Designing a Minibinder Against a Planctomycetia Core-Binding Domain

Our target was a core-binding (CB) domain-containing protein from Planctomycetia, possibly just one domain of it.

Target sequence: MLAESPVHHSSVSDQLDLEILLGMYLQLLRRKGHKRTTLRHRSEQIMIFIHWAAGHSVTGSDQIDAVTLADFRTHLGNKTDRAGYRWNPTMQRRTLNCVSNWLSWMLQDEWLPGTATDALKALR

We began with this helical, 67-residue minibinder: DEEALFAAFEAFVAAIRESSSDEEEAEDNVYWLEKLFSYLMRKYGDNIAKILRFLAKFVRKLLSASN

The two are predicted to dock like this:
Amino acid sequence: MLAESPVHHSSVSDQLDLEILLGMYLQLLRRKGHKRTTLRHRSEQIMIFIHWAAGHSVTGSDQIDAVTLADFRTHLGNKTDRAGYRWNPTMQRRTLNCVSNWLSWMLQDEWLPGTATDALKALR
Amino acid sequence: DEEALFAAFEAFVAAIRESSSDEEEAEDNVYWLEKLFSYLMRKYGDNIAKILRFLAKFVRKLLSASN
Repeated sequence: MLAESPVHHSSVSDQLDLEILLGMYLQLLRRKGHKRTTLRHRSEQIMIFIHWAAGHSVTGSDQIDAVTLADFRTHLGNKTDRAGYRWNPTMQRRTLNCVSNWLSWMLQDEWLPGTATDALKALR
Repeated sequence: DEEALFAAFEAFVAAIRESSSDEEEAEDNVYWLEKLFSYLMRKYGDNIAKILRFLAKFVRKLLSASN
């Protein structure tokens, strides 16, 4: 007889995975006429956040809070390029702006609850 | 009702195709809508109303963005 019970995790309803939300965002931008190269660049910048967040067990829209976003900002400040030099401030700000615009879209189009509004301030 | 969900999905696909003036854009939007549908079915399986709500919301946003 098994000595331990399986751990059951109830899925929080109404959450969507961040990679799905990125795909939705890019399709809306494509429909509005944004060029493919622009979409690729925005995807690359936002994927920096998504990849980092997944490493911190943040994969769903309902898991984004002010602490997570402040930690991401700190991560970018410590990030280095392939030559070992710290990312210049322009690159850090560009990435933060792309992530901020994406999250703002999610808030505006109600893919995030209104309670996430204060969390986005961490990226300013 | 699962049959009603699939019928609604096909109607959404038709609406996207009808509203598009660019065949490549229409195919990309439909491909993504199919991916979203598959994802929602895996995530919310037996909650047909929730799946339909998310699909309808996304389609409404796509249709409004095209104009």

The site on the target combined a helical face, running from I20 through M24, Q27 and L28 to R30, R31, K32 and R36, with the loop from S13 to D17 and the patch of D109, E110 and W111. Every structure and binding outcome here came from a model, and none was measured. A script chose the substitutions, and each mutant was built on, and compared with, the best design so far: the incumbent.

1. We started with L36→F, K61→Y and L63→F. Binder K61 had formed a salt bridge with target D109, while the two leucines had only grazed target I20, M24 and R31. Predicted binding dropped sharply. The model could not place the mutant reliably. Losing the charge pair or adding three rings could have been responsible.

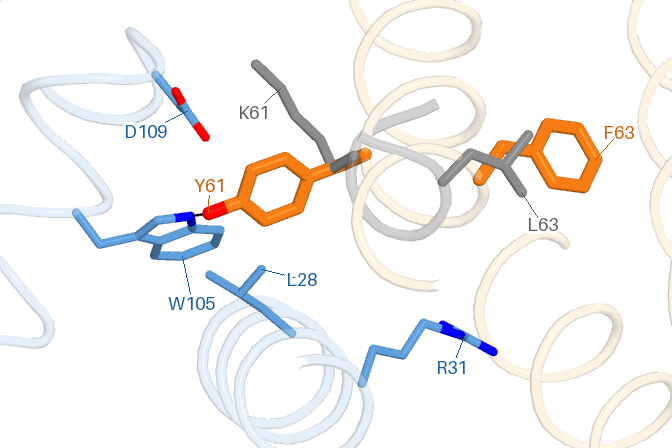
K61→Y and L63→F near target L28, R31, W105 and D109, with old side chains in gray, new ones in orange and target residues in blue. These views use one predicted model apiece and draw its polar contacts as dashes; the description keeps to bonds found in a majority of the models.

2. Next came I16→Y, in the binder's first helix, where isoleucine had just brushed target R31. This mutant was predicted to grip the target less well. Its position was uncertain, and so marginal a contact explained little.

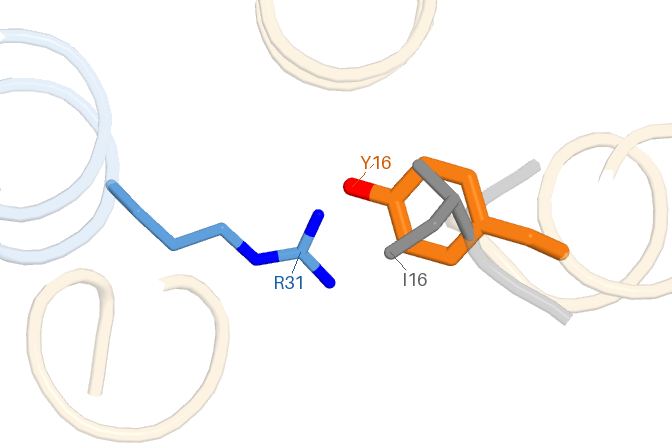
I16→Y near target R31, with the mutant laid onto the earlier design's pose.

3. L62→V changed a residue in the third helix that had rested against target Q27 and L28, its backbone hydrogen-bonded to target R31. The mutant was a far weaker predicted binder than the incumbent. No dependable pose emerged. Valine is shorter and less comfortable in a helix, so it may have fitted this spot poorly.

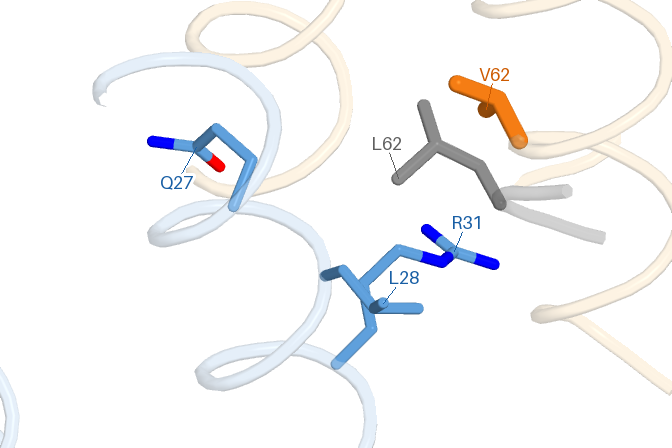
L62→V beside target Q27, L28 and R31.

4. We then had E25→R, D28→Y and K57→V. Binder E25 and D28 had paired with target R31 and R30, respectively; binder K57 had lain against target W111 and hydrogen-bonded to the backbone of D109 and E110. Set against the incumbent, computed binding was far inferior. The binding mode was unresolved. Removing two acids and bringing a positive charge toward the target's arginines was a plausible cause, as was losing the lysine's bonds.

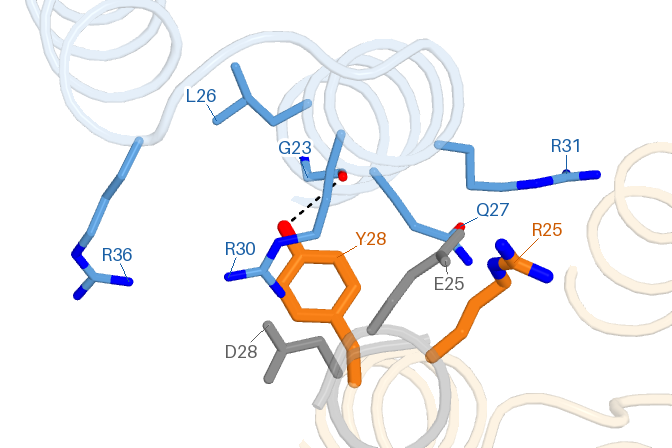
D28→Y and E25→R near target Q27, R30, R31 and R36.

5. Y39→K replaced a second-helix tyrosine that had covered target L16, D17 and I20 and hydrogen-bonded to the D17 backbone. Modelled binding fell steeply. The complex was too uncertain to read. Although lysine could in principle pair with aspartate, this partly greasy surface probably suited a broad ring better.

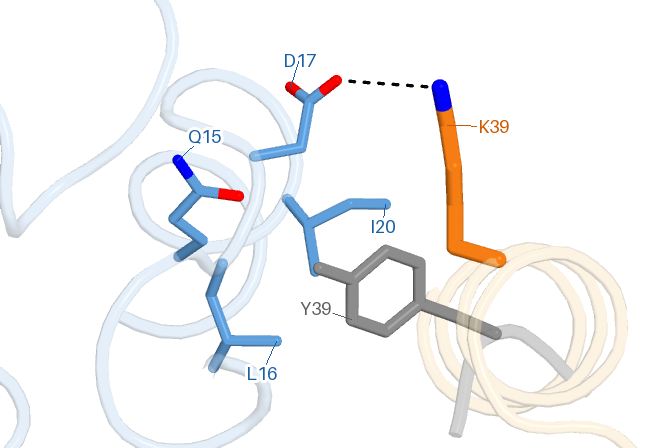
Y39→K beside target Q15, L16, D17 and I20.

6. W32→N and F58→W came together. Binder W32 had lain across target I20, G23 and Q27, and binder F58 against target M24 and L28. The predicted grip was much worse. We obtained no trustworthy arrangement. Asparagine may have left the surface over the glycine uncovered, or tryptophan may have crowded position 58.

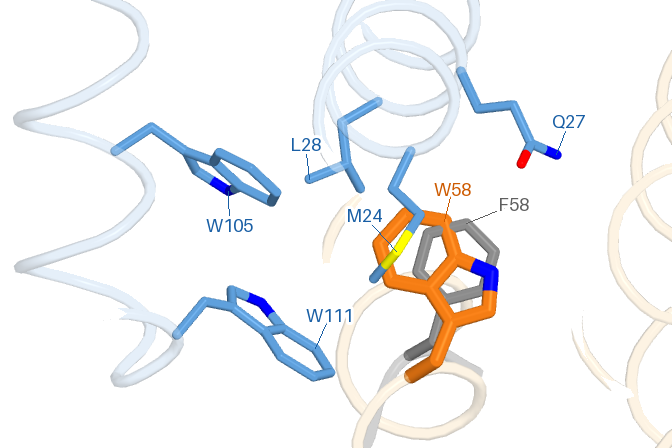
F58→W among target M24, Q27, L28, W105 and W111.

7. K43→Q removed a charge from the second helix, where lysine had leaned on target Q15. The mutant was a far stronger predicted binder and became the incumbent. Glutamine itself hardly touched Q15. Elsewhere, binder L36 settled against target I20, and the backbones of binder S19 and N67 hydrogen-bonded to target R31, while binder E25 lost its salt bridge there. The gain may have reflected a small resettling of the interface, since the local contact did not explain it.

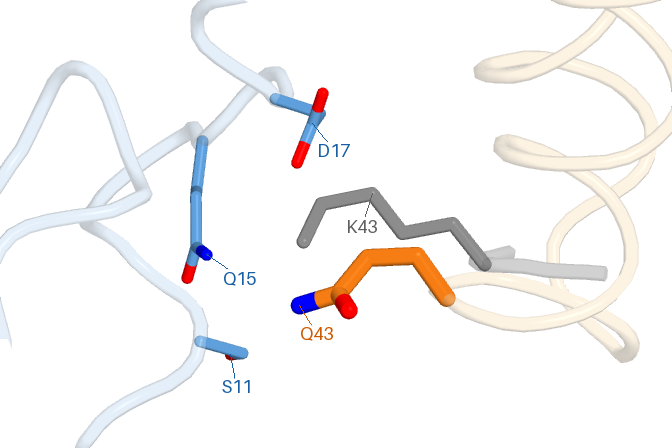
K43→Q near target S11, Q15 and D17.

8. On that background came S20→D, E24→Q and D28→Q. Binder S20 had skimmed target R31, while binder E24 and D28 had formed salt bridges with target R36 and R30. Beside the incumbent, predicted binding proved greatly inferior. The new D20 paired with target R31 and Q28 hydrogen-bonded to target R30, but Q24 found no lasting partner, and binder L36 lost its packing. One new charge pair apparently could not offset these losses.

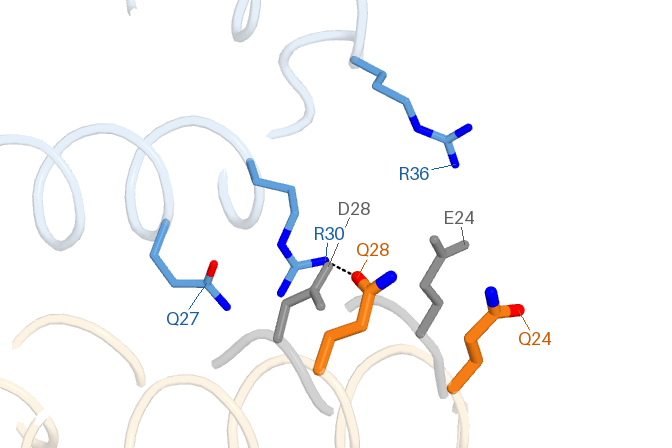
D28→Q and E24→Q near target Q27, R30 and R36.

9. L40→Q altered a second-helix leucine that had made only glancing contact with target L16. Computed binding dropped a long way. Glutamine brushed target Q15 and L16, while binder F54 came away from target D14 and L16. Perhaps the leucine had supported the binder's own packing beneath this loop.

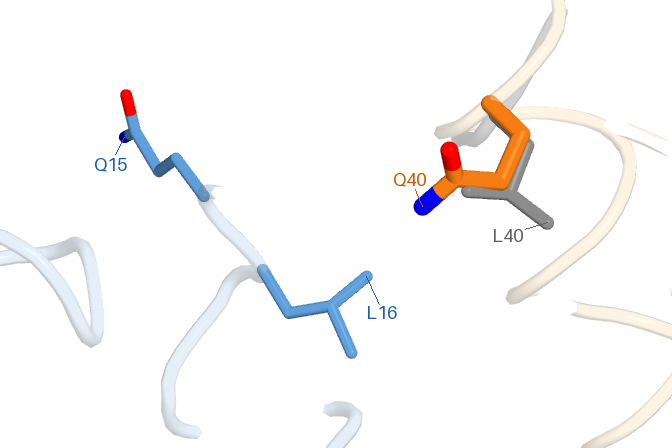
L40→Q beside target Q15 and L16.

10. K35→I arrived with F58→N. Binder K35 had scarcely reached target I20, whereas binder F58 now sat against target M24 and W111. This mutant was expected to hold the target far less well. Its placement was unreliable. A small polar group facing two hydrophobic residues was the likelier culprit, though neither substitution was tested alone.

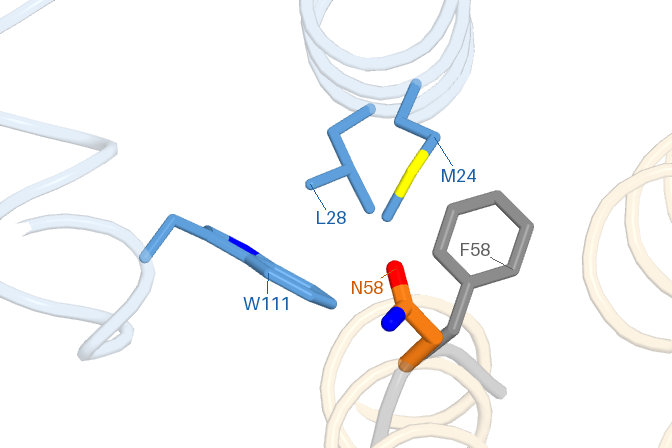
F58→N near target M24, L28 and W111.

11. Then came E25→L and S66→G. In the incumbent, binder E25 had rested on target R30, and binder S66 had grazed target R31. The result was a weaker predicted binder. Leucine lay against both arginines and glycine still grazed R31, but the backbone bonds from binder S19 and N67 to that arginine disappeared. Glycine may have loosened the helix end, or leucine may have lacked a useful negative charge.

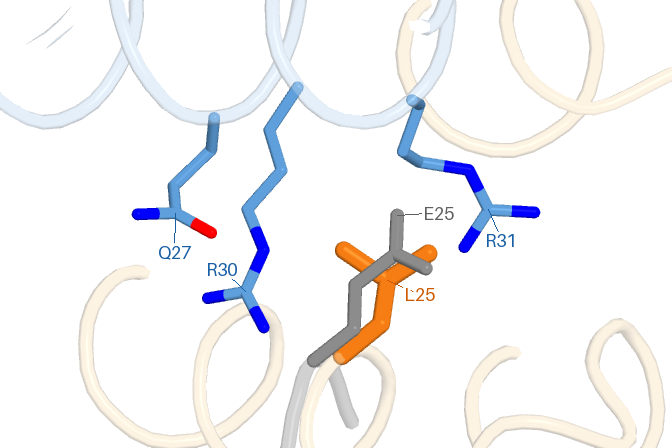
E25→L beside target Q27, R30 and R31.

12. K61→Y returned, this time alone. The binder's lysine had lain against target L28 and formed a salt bridge with target D109. Compared with the incumbent, modelled binding was far inferior. No convincing pose was found. This substitution was thus damaging by itself, probably because tyrosine could not replace the charge pair.

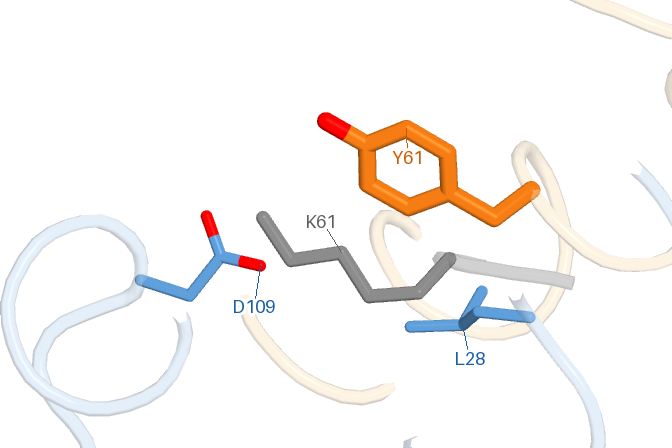
K61→Y near target L28 and D109.

13. F54→N and L63→V both fell in the third helix. Binder F54 had touched target D14, L16 and W111; binder L63 had barely met target R31. Predicted binding declined greatly. Asparagine touched only W111, valine remained peripheral, and the bonds from binder S19 to target R31 and from binder E24 to target R36 were lost. Position 54 may have needed a hydrophobic side chain, although valine could also have unsettled the helix.

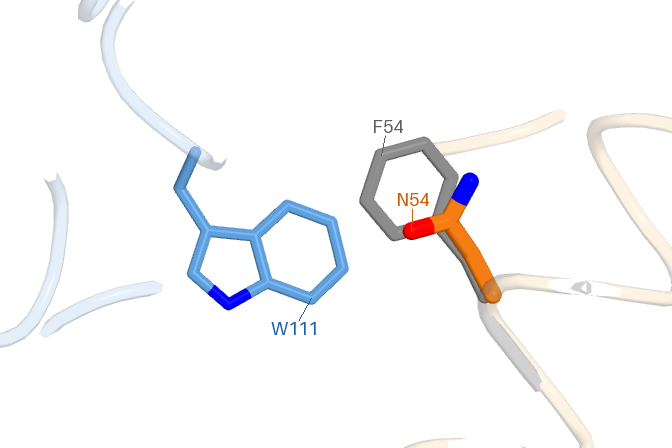
F54→N beside target W111, with the old binder laid onto the new pose.

14. K50→H exchanged a third-helix lysine that had formed a salt bridge with target D14. The computed grip was worse. Histidine kept no regular contact with the target. Shorter and mostly neutral, it presumably offered less attraction to this acidic loop.

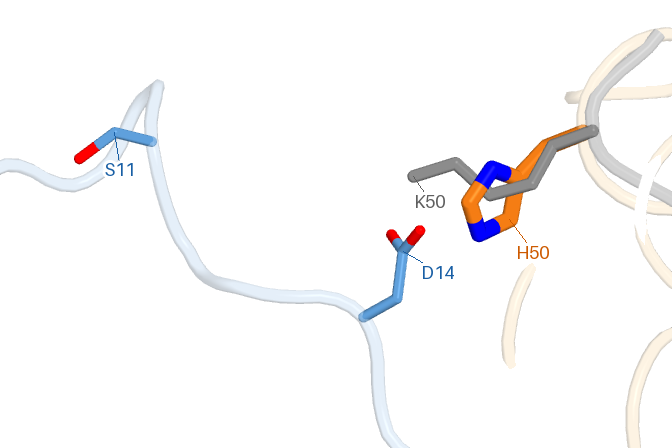
K50→H near target S11 and D14.

15. E24→Q was next paired with L62→Y. Binder E24 had been bridged to target R36, and binder L62 had nestled against target Q27 and L28, with a backbone bond to R31. This was a much weaker predicted binder than the incumbent. The model settled on no clear pose. Tyrosine may have been too large for a spot fitted to leucine, but the missing acid confounded that reading.

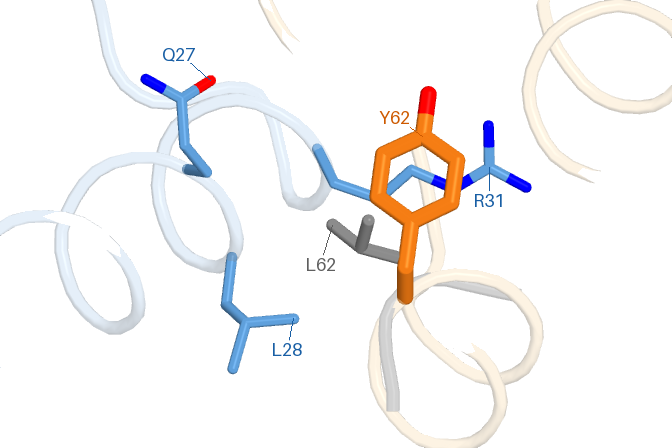
L62→Y beside target Q27, L28 and R31.

16. S19→E, K35→E and Y44→H followed. Binder S19 had hydrogen-bonded to target R31, binder K35 had skimmed target I20, and binder Y44 had bonded to the backbone of target Q15. Judged against the incumbent, predicted binding was markedly inferior. All three new residues made only faint contact. Binder E24 and E25 gained salt bridges, but these seemingly did not compensate for the lost hydrogen bonds.

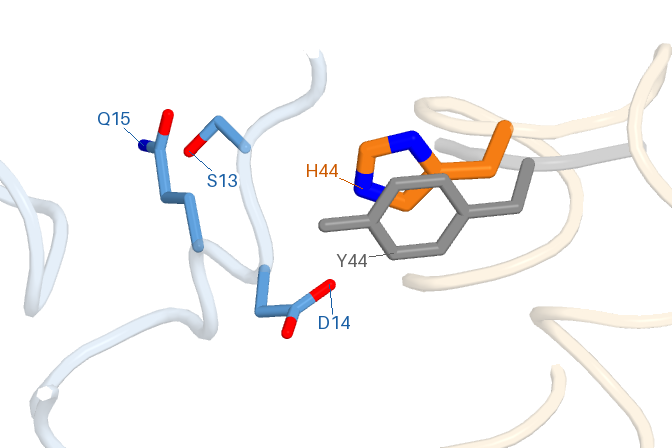
Y44→H near target S13, D14 and Q15.

17. N29→H came with K50→R. Binder N29 had only lightly touched target Q27 and R31, and binder K50 had paired with target D14. Modelled binding rose, and both substitutions were carried forward. Histidine hydrogen-bonded to target Q27 and lay against Q27, R30 and R31. Arginine kept the positive charge but lost the salt bridge, merely brushing target V12 and S13. The contacts pointed toward histidine as the source of the gain, without isolating it.

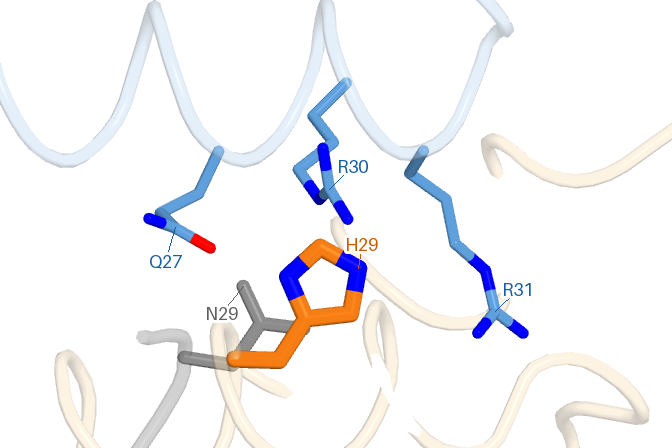
N29→H beside target Q27, R30 and R31.

18. W32→F, Q43→K and F54→L were made together. Binder W32 had covered target I20, G23, M24 and Q27; binder Q43 had grazed target Q15; and binder F54 had touched target D14, L16 and W111. The predicted grip improved, and all three were kept. Phenylalanine retained all but the I20 contact, and leucine touched only W111. The restored lysine hydrogen-bonded to the backbone of target Q15 and rested on L16. Its earlier removal had helped, so its value may have depended on its neighbors, but we could not apportion the credit.

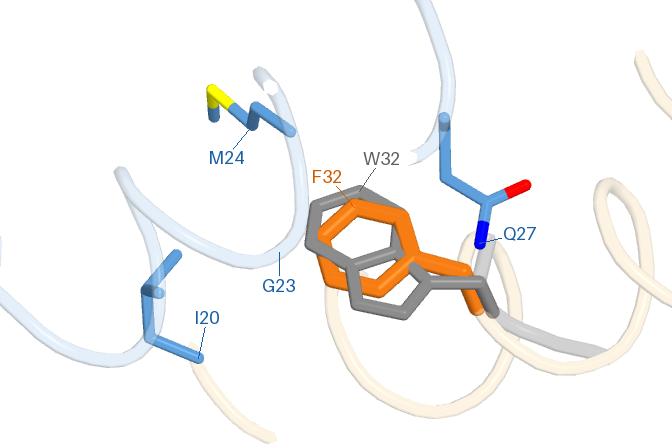
W32→F beside target I20, G23, M24 and Q27.

That mutant was our best design overall: DEEALFAAFEAFVAAIRESSSDEEEAEDHVYFLEKLFSYLMRKYGDNIARILRLLAKFVRKLLSASN

It differed from the start by N29→H, W32→F, K50→R and F54→L. Its predicted binding was far better, and its interface was modelled with confidence.

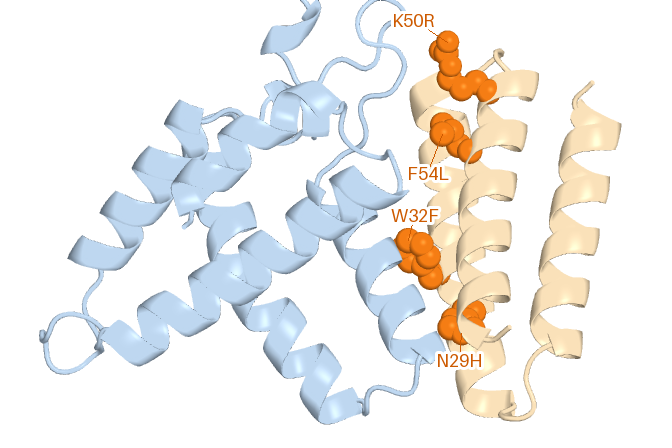
The final complex, with the target in pale blue, the binder in pale orange and side chains differing from the start as orange spheres.

So what did this target want? At the center, the predictions favored hydrophobic cover: an aromatic at binder position 32 over target G23, M24 and Q27, phenylalanine at 58 against target M24, and leucine at 62 against target Q27 and L28. Position 54 accepted leucine or phenylalanine beside target W111.

Around that center, they favored complementary charges, with acids at binder 24, 25 and 28 facing target R30, R31 and R36, and lysines at binder 57 and 61 facing target D109 and E110. The best design also used binder H29 and S19 to hydrogen-bond to target Q27 and R31, and binder Y39 and Y44 to hold the backbone of the target's loop. Position 43 worked with glutamine or lysine, depending on the background.

The clearest things to avoid, each predicted to hurt alone, were the binder substitutions Y39→K, L40→Q, K61→Y and L62→V, and less severely I16→Y and K50→H. Mutants that neutralized the acids or put asparagine at 32, 54 or 58 also fared poorly, though always with other changes. Finally, the predictions favored caution even with binder residues such as I16 and L40, which hardly touched the target.